Biochemist: How does an antibody grip a surface where acidic side chains lie among small hydrophobic patches and exposed strand backbone?

Structural biologist: That is the problem posed by this site on a bacterial DUF4926 domain-containing protein. All structures here are models, and computation rather than measurement decides whether an edit strengthens, weakens or maintains binding.

Biochemist: The target sequence is: MNFKELETVVLNRDLPEHRLRQGDLGAVVHVYEPDGLEVEFVSASGKTEALVTLKSSDVRAVADGDLVAVRRLDRSA

The starting antibody Fv is: VH: EVQLVESGGGLVQPGGSLRLSCAASGFTLDDYSMHWVRQAPGKGLEWVASIYLDYGYESYADSVKGRFTISADTSKNTAYLQMNSLRAEDTAVYYCARYYIYTRRVKTTTAYWGQGTLVTVSS VL: DIQMTQSPSSLSASVGDRVTITCRASQSDTFALAWYQQKPGKAPKLLIYSATSLESGVPSRFSGSRSGTDFTLTISSLQPEDFATYYCQQRDTTTEIYTFGQGTKVEIK

Structure prediction before any mutation:
Amino acid sequence: MNFKELETVVLNRDLPEHRLRQGDLGAVVHVYEPDGLEVEFVSASGKTEALVTLKSSDVRAVADGDLVAVRRLDRSA
Amino acid sequence: EVQLVESGGGLVQPGGSLRLSCAASGFTLDDYSMHWVRQAPGKGLEWVASIYLDYGYESYADSVKGRFTISADTSKNTAYLQMNSLRAEDTAVYYCARYYIYTRRVKTTTAYWGQGTLVTVSS
Amino acid sequence: DIQMTQSPSSLSASVGDRVTITCRASQSDTFALAWYQQKPGKAPKLLIYSATSLESGVPSRFSGSRSGTDFTLTISSLQPEDFATYYCQQRDTTTEIYTFGQGTKVEIK
Repeated sequence: MNFKELETVVLNRDLPEHRLRQGDLGAVVHVYEPDGLEVEFVSASGKTEALVTLKSSDVRAVADGDLVAVRRLDRSA
Repeated sequence: EVQLVESGGGLVQPGGSLRLSCAASGFTLDDYSMHWVRQAPGKGLEWVASIYLDYGYESYADSVKGRFTISADTSKNTAYLQMNSLRAEDTAVYYCARYYIYTRRVKTTTAYWGQGTLVTVSS
Repeated sequence: DIQMTQSPSSLSASVGDRVTITCRASQSDTFALAWYQQKPGKAPKLLIYSATSLESGVPSRFSGSRSGTDFTLTISSLQPEDFATYYCQQRDTTTEIYTFGQGTKVEIK
């Protein structure tokens, strides 16, 4: 599946080094053809929380029936 | 117009400390990642440390972890590298760099490097 | 720990030759590889970013390609100003560690 710059995507796996989990929302900020993405994960207040290079298989498009929910970041070391 | 100017290099004895500065002009540090890269005489490039100001993240090469600290002062538009417990193998030219980056706000395709500052660790 | 294996470590070539330098990443999720040129006494200069994209102001004889974990810098017709050392560089976004290849010195035959 092809993704576009500034498209919202859903993380399909945990990224514990970045305190991110499956289901977290990110924005595509660059496309590395054919199978790579640069994805920026942002807090609800607009702060960048992570900037991650992912395989396109590590994300999915937002789907009908997705509800936006708030998950607080884990502050443990 | 973008410039990076390193300073603070010099001769220091093993076990000593130095603080390197990287004064930036032509852009503000807030939106960018800043990096220190070193090159020992006659050797290749070695990444040392990075700081990502927007999300407050720092990372270090294993060779310097626990001894070096990267920081920045946005009011002075300057990045720093505090180097403690210096060893002979830390002798190198130290470059400050701004790498290309992609975010929602910044999409730059240009990397900028300073001219380097020499650090010599010798008895 | 991501490792970059750059080859060859040096090569001799003549003006007009096609030159190819390779970096191999240890992990399949490496995408954003950069290529730098460095001349003695100077800071490195970016040639290629994002594995395949030519930096502004860099001659079109330089090109980059990616096939899986193999990354290639090609100079289609070597010029006198291209005698330099070339480095690849990548970022592991899991650990936020950056790694340079060992370098390739391109010398006049």

Numbering is sequential along each chain, and residues without a heavy-chain or light-chain label belong to the target. What happens with heavy-chain Y55I, I101L and R104K?

Structural biologist: Heavy-chain Tyr55 rests on Thr48 and Glu49, and heavy-chain Ile101 on Leu51. Heavy-chain Arg104, in CDR-H3, forms a salt bridge with Glu40 and hydrogen-bonds to the Gly46 backbone. The variant is predicted to bind more weakly. It has no reliable docked structure, so the cause is unclear.

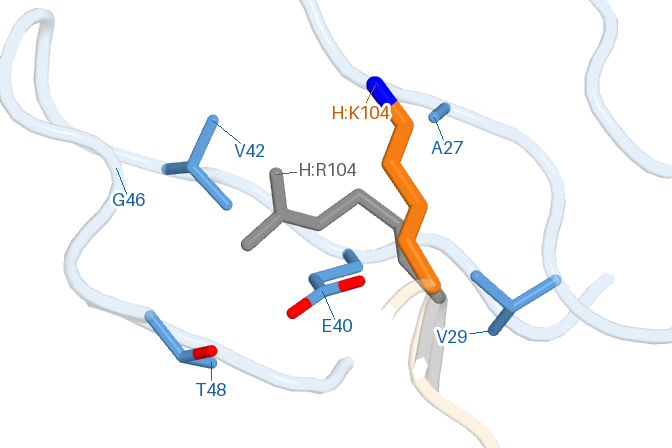
Heavy-chain R104K near Glu40, Val42 and Gly46, with the old side chain gray, the new one orange and target residues blue. Throughout, dashed lines are the polar contacts of just the one model drawn; the text counts only contacts that most of the models share.

Biochemist: What about heavy-chain Y102V with light-chain F31K and T94Y?

Structural biologist: Heavy-chain Tyr102 covers Val29 and His30, and light-chain Thr94 touches Glu17. Light-chain Phe31, in CDR-L1, lies across Tyr32, Asp35, Gly36, Thr53 and Lys55. Predicted binding is far weaker, with no trustworthy placement. Losing that broad ring and putting a positive charge near Lys55 may both contribute.

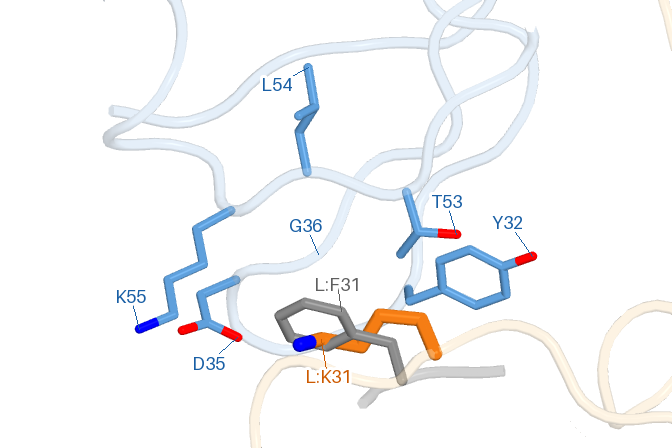
Light-chain F31K beside Tyr32, Asp35 and Lys55.

Biochemist: And heavy-chain T103S with light-chain F31Y and T94N?

Structural biologist: Heavy-chain Thr103 leans on Glu40, while the light-chain pair meet the Tyr32 patch and Glu17. Predicted binding holds level. The serine and asparagine only graze the target. Light-chain Tyr31 covers the same patch and hydrogen-bonds to Asp35, but light-chain Arg66 loses its salt bridge there, perhaps an even trade.

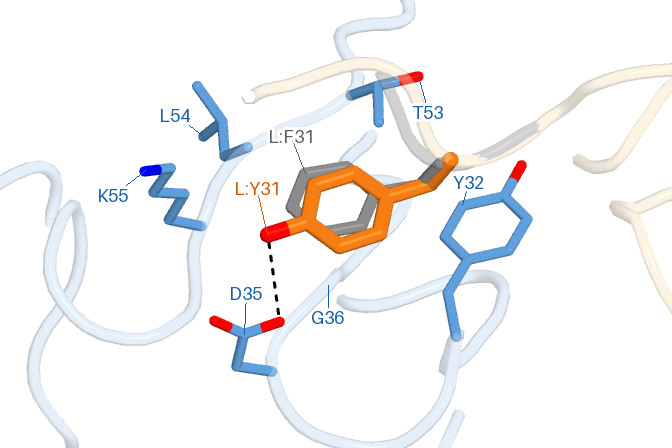
Light-chain F31Y among Tyr32, Asp35 and Thr53.

Biochemist: Suppose the edits are heavy-chain Y55W, Y102T and R104Y.

Structural biologist: Those positions touch Thr48, Val29 and Glu40, respectively. The variant is predicted to bind about as tightly. The threonine makes little contact, but the tryptophan reaches Leu51, and the tyrosine meets Leu6 while retaining a backbone hydrogen bond to Glu40. Heavy-chain Asp54 also pairs with Lys47. These gains may offset lost salt bridges to Glu40 and Glu5.

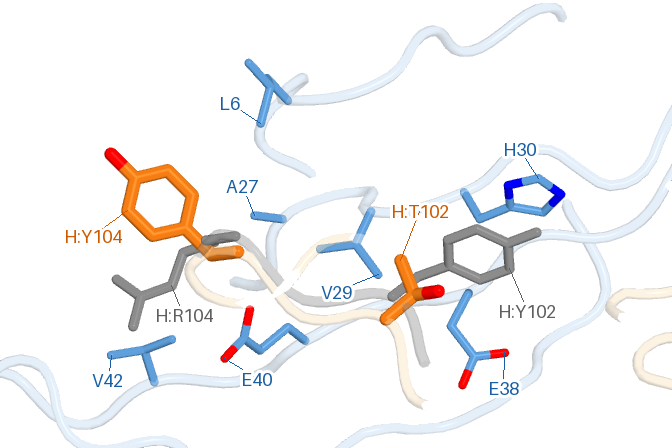
Heavy-chain R104Y and Y102T near Leu6, Val29 and Glu40.

Biochemist: What does heavy-chain Y102F do alone?

Structural biologist: The tyrosine ring sits on Val29 and His30. Removing its hydroxyl leaves predicted binding essentially unchanged. Phenylalanine covers the same residues, so the hydroxyl seems dispensable.

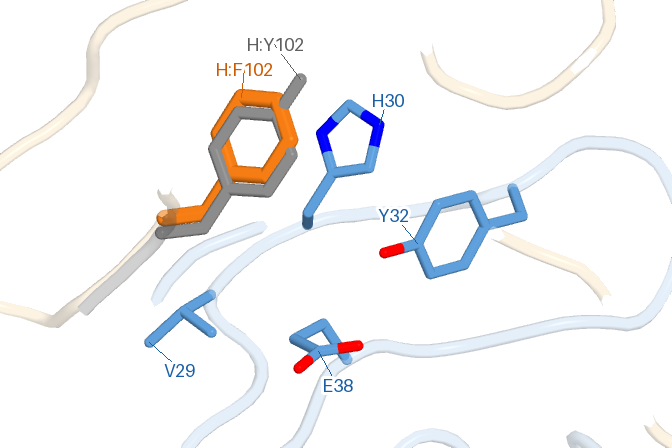
Heavy-chain Y102F against Val29 and His30.

Biochemist: How about heavy-chain T103Y with light-chain F31N?

Structural biologist: The threonine touches Glu40, and the phenylalanine spans Tyr32 to Lys55. This pair is predicted to bind much more weakly, and no dependable complex emerges. Crowding near Glu40 or lost aromatic packing could be responsible.

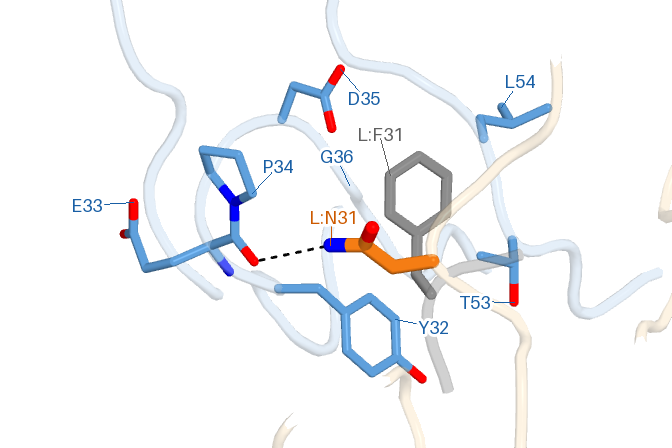
Light-chain F31N near Tyr32, Gly36 and Thr53.

Biochemist: Take heavy-chain Y99F and Y102F with light-chain E96Y.

Structural biologist: Heavy-chain Tyr99 has no persistent contact, heavy-chain Tyr102 covers Val29 and His30, and light-chain Glu96, in CDR-L3, touches His18. The variant is predicted to bind more tightly, and it replaces the start as the parent sequence, with all three edits kept. Light-chain Tyr96 rests on Val52 and hydrogen-bonds to Glu38, Thr53 and the Leu51 backbone, while the phenylalanines behave like their predecessors. Swapping an acid for a hydrogen-bonding ring near Glu38 is the likeliest cause, though no variant isolates it.

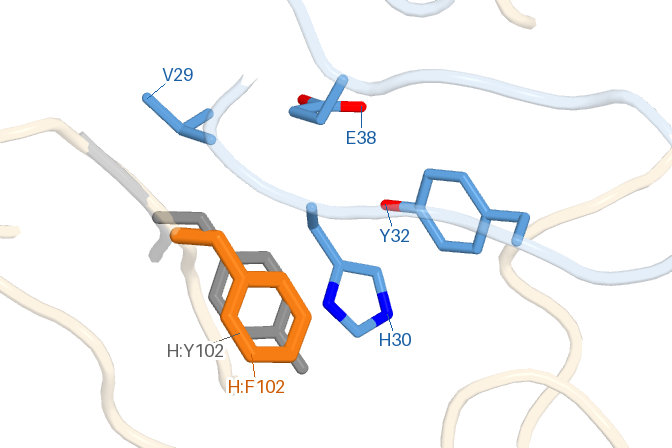
Heavy-chain Y102F with Val29, His30 and Tyr32.

Biochemist: What follows from heavy-chain I101N and R104N?

Structural biologist: The isoleucine touches Leu51, and the arginine engages Glu40, Val42, Gly46 and Thr48. The prediction is much weaker binding. Neither asparagine keeps a lasting contact, probably because these short polar groups supply neither reach nor hydrophobic surface.

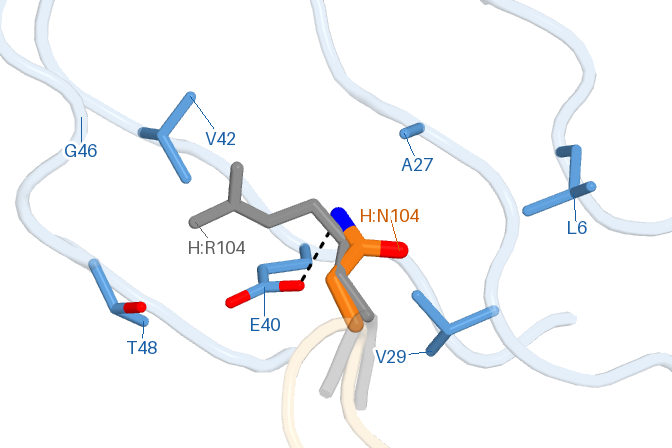
Heavy-chain R104N near Glu40, Val42 and Thr48.

Biochemist: And heavy-chain D54S with light-chain F31L and Y96R?

Structural biologist: Heavy-chain Asp54, in CDR-H2, hydrogen-bonds to Thr48 but sits near the like charge of Glu40. The light-chain rings occupy the Tyr32 patch and the strand around Val52. Together the edits are predicted to weaken binding. Serine skims Thr48, leucine reaches only Tyr32 and Gly36, and arginine retains just the Leu51 backbone bond. Losing the rings may outweigh any relief from repulsion.

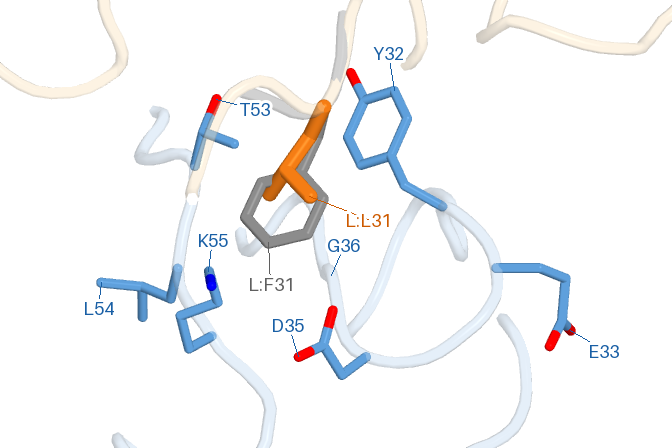
Light-chain F31L beside Tyr32 and Gly36.

Biochemist: What about heavy-chain Y55N with light-chain T93G?

Structural biologist: The tyrosine lies along Thr48 to Leu51, and the threonine presses on Thr53. Tighter binding is predicted, so both edits enter the parent sequence. Heavy-chain Asn55 hydrogen-bonds to the Glu49 backbone, and light-chain Gly93 pairs backbone to backbone with Thr53. Smaller residues may let the loops settle against the strand, but their contributions cannot be separated.

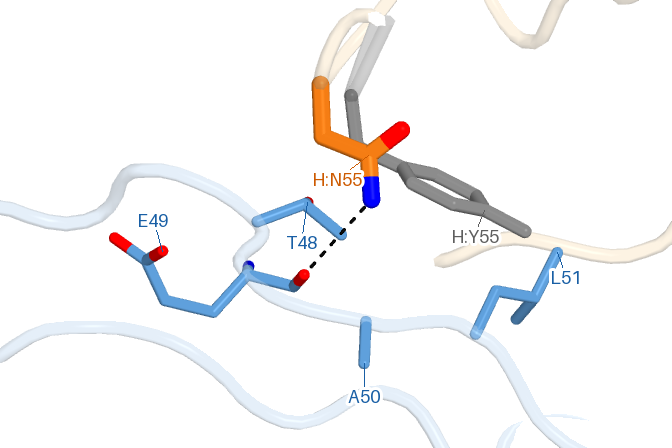
Heavy-chain Y55N along Thr48, Glu49 and Leu51.

Biochemist: Then consider light-chain G93L and Y96R.

Structural biologist: The glycine pairs with Thr53, and the tyrosine bonds to Glu38 while covering Leu51 and Val52. This variant is predicted to bind more weakly. Leucine now takes up that surface, and arginine turns to His18 without forming a salt bridge to Glu38. A positive charge seems a poor substitute for the well-placed ring, though leucine may share the blame.

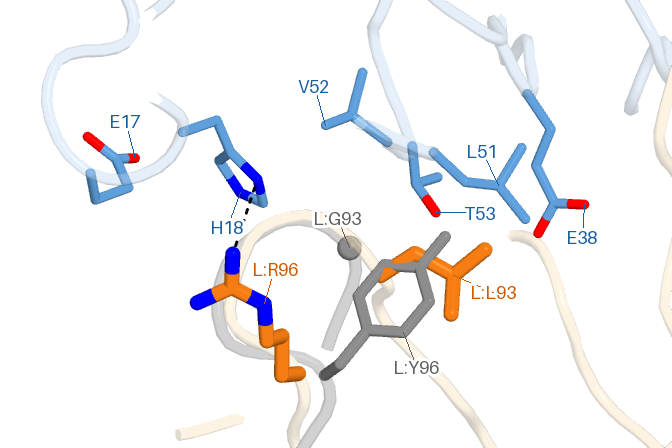
Light-chain G93L and Y96R near His18, Glu38 and Val52, with the old binder superimposed on the new pose.

Biochemist: What does heavy-chain D54M do by itself?

Structural biologist: The aspartate still bonds to Thr48, close to Glu40. With methionine, the antibody is predicted to bind more tightly, and the parent sequence takes this edit. The new side chain lies against Thr48. Removing the repulsion from Glu40 is probably worth more than the lost hydrogen bond.

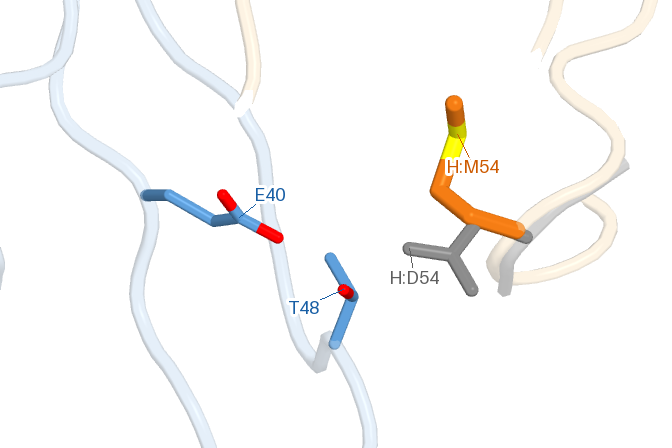
Heavy-chain D54M beside Glu40 and Thr48.

Biochemist: And heavy-chain M54S with light-chain A32N and T94I?

Structural biologist: The methionine touches Thr48, the alanine touches Tyr32, and the threonine hydrogen-bonds to Glu17. Predicted binding hardly moves. Serine still meets Thr48, asparagine bonds to Tyr32, and isoleucine rests on Glu17. This suggests that neutrality matters more at heavy-chain 54 than methionine itself.

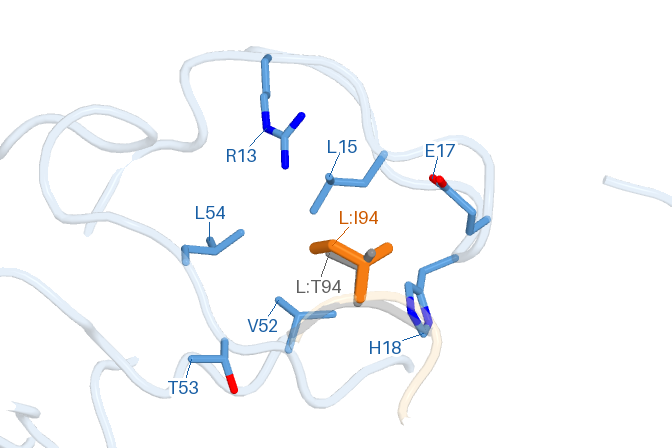
Light-chain T94I near Glu17 and His18.

Biochemist: How do heavy-chain I101Q and light-chain T30V fare?

Structural biologist: The isoleucine contacts Leu51, while the threonine has no regular partner. They are predicted to leave binding much as it is. Neither replacement holds on to the target, so this Leu51 contact appears expendable.

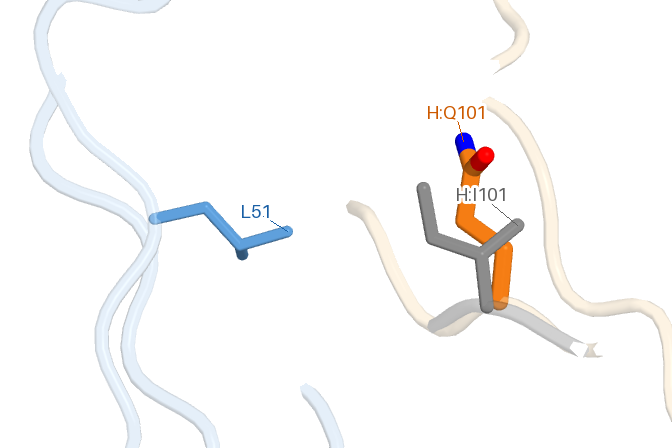
Heavy-chain I101Q near Leu51.

Biochemist: What of heavy-chain N55P with light-chain F31L and R91A?

Structural biologist: The asparagine bonds to the Glu49 backbone, and the phenylalanine covers the Tyr32 patch. Light-chain Arg91 forms a salt bridge with Glu38 and hydrogen-bonds to Tyr32 and Thr53. The variant is predicted to bind far more weakly. Proline lies along Thr48 to Ala50 but cannot donate a hydrogen bond, leucine touches only Thr53, and alanine loses contact. Any of these losses could matter.

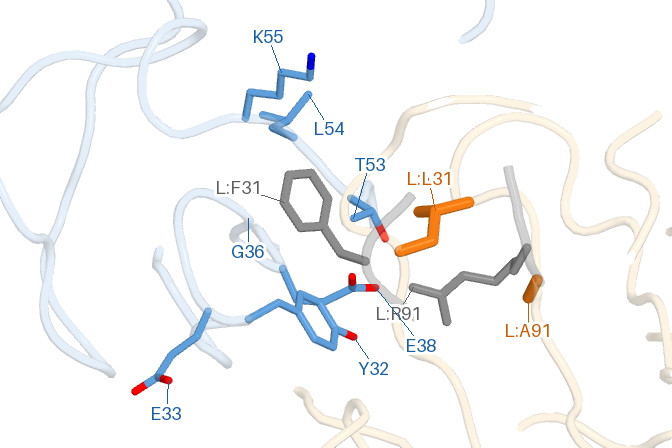
Light-chain F31L and R91A near Tyr32, Glu38 and Thr53.

Biochemist: Suppose we have heavy-chain Y57R, R104A and T109K.

Structural biologist: The tyrosine rests on His18, the arginine pairs with Glu40, and the threonine makes no stable contact. Binding is predicted to weaken. Heavy-chain Arg57 bonds to His18 and the Glu17 backbone, the lysine finds no partner, and the alanine keeps only its backbone bond to Glu40. Added charge elsewhere apparently fails to replace a large side chain at heavy-chain 104.

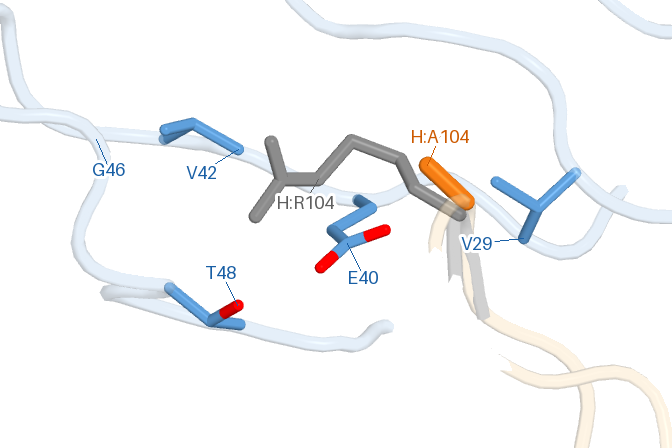
Heavy-chain R104A near Glu40, Val42 and Gly46.

Biochemist: And heavy-chain T103R with light-chain S50Y?

Structural biologist: The threonine now touches Leu51, and the serine bonds to His30 beside Tyr32. Far weaker binding is predicted. The new arginine forms a salt bridge with Glu40, but heavy-chain Arg104 loses its packing there and its bond to Gly46. The tyrosine touches His30 and Tyr32 without the hydrogen bond. The added bulk may disrupt better contacts than it creates.

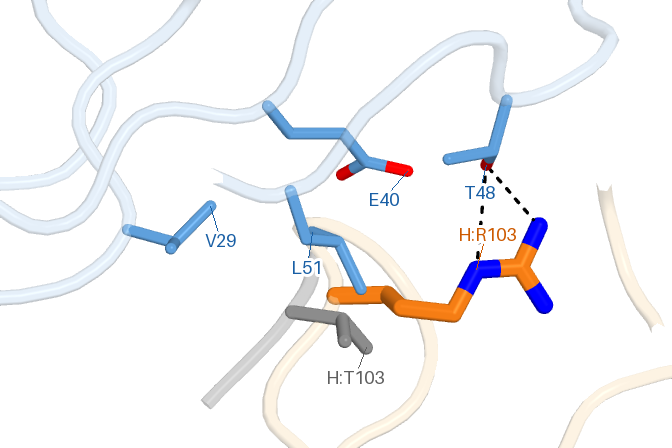
Heavy-chain T103R near Glu40, Thr48 and Leu51.

Biochemist: Which design comes out best overall?

Structural biologist: The one carrying heavy-chain D54M, Y55N, Y99F and Y102F with light-chain T93G and E96Y. It is predicted to bind far more tightly than the start, although confidence in its modelled interface is only moderate.

Its sequence is: VH: EVQLVESGGGLVQPGGSLRLSCAASGFTLDDYSMHWVRQAPGKGLEWVASIYLMNGYESYADSVKGRFTISADTSKNTAYLQMNSLRAEDTAVYYCARFYIFTRRVKTTTAYWGQGTLVTVSS VL: DIQMTQSPSSLSASVGDRVTITCRASQSDTFALAWYQQKPGKAPKLLIYSATSLESGVPSRFSGSRSGTDFTLTISSLQPEDFATYYCQQRDGTTYIYTFGQGTKVEIK

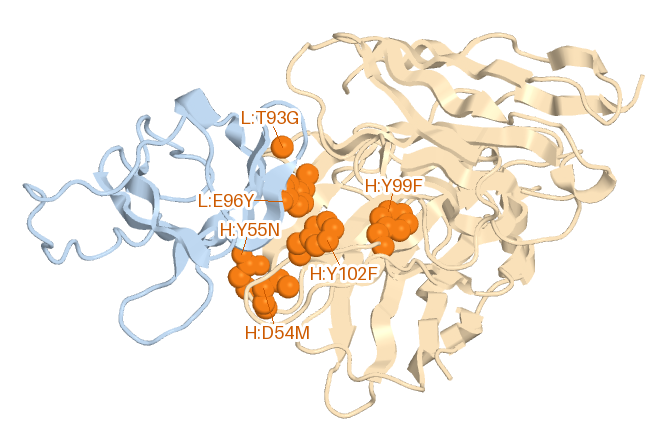
The whole final complex, with the target pale blue, the binder pale orange and side chains differing from the start as orange spheres.

Biochemist: So what does this target want from a binder?

Structural biologist: The predictions favor aromatic rings and well-placed partners for its acids, though most evidence comes from combined edits. Light-chain 31 suits phenylalanine or tyrosine over the Tyr32 patch. Light-chain Tyr96 covers Leu51 and Val52 and shares Glu38 with light-chain Arg91. Heavy-chain 104 suits a large side chain, with arginine pairing with Glu40 and tyrosine tolerated in one combination.

Along the strand, the models favor a neutral residue at heavy-chain 54, and backbone recognition by heavy-chain Asn55 and light-chain Gly93. Heavy-chain 101 and 102 and light-chain 94 allow some variation. They argue against binder acids near Glu38 or Glu40, non-aromatic residues at light-chain 31, arginine at light-chain 96, and bulk at heavy-chain 103.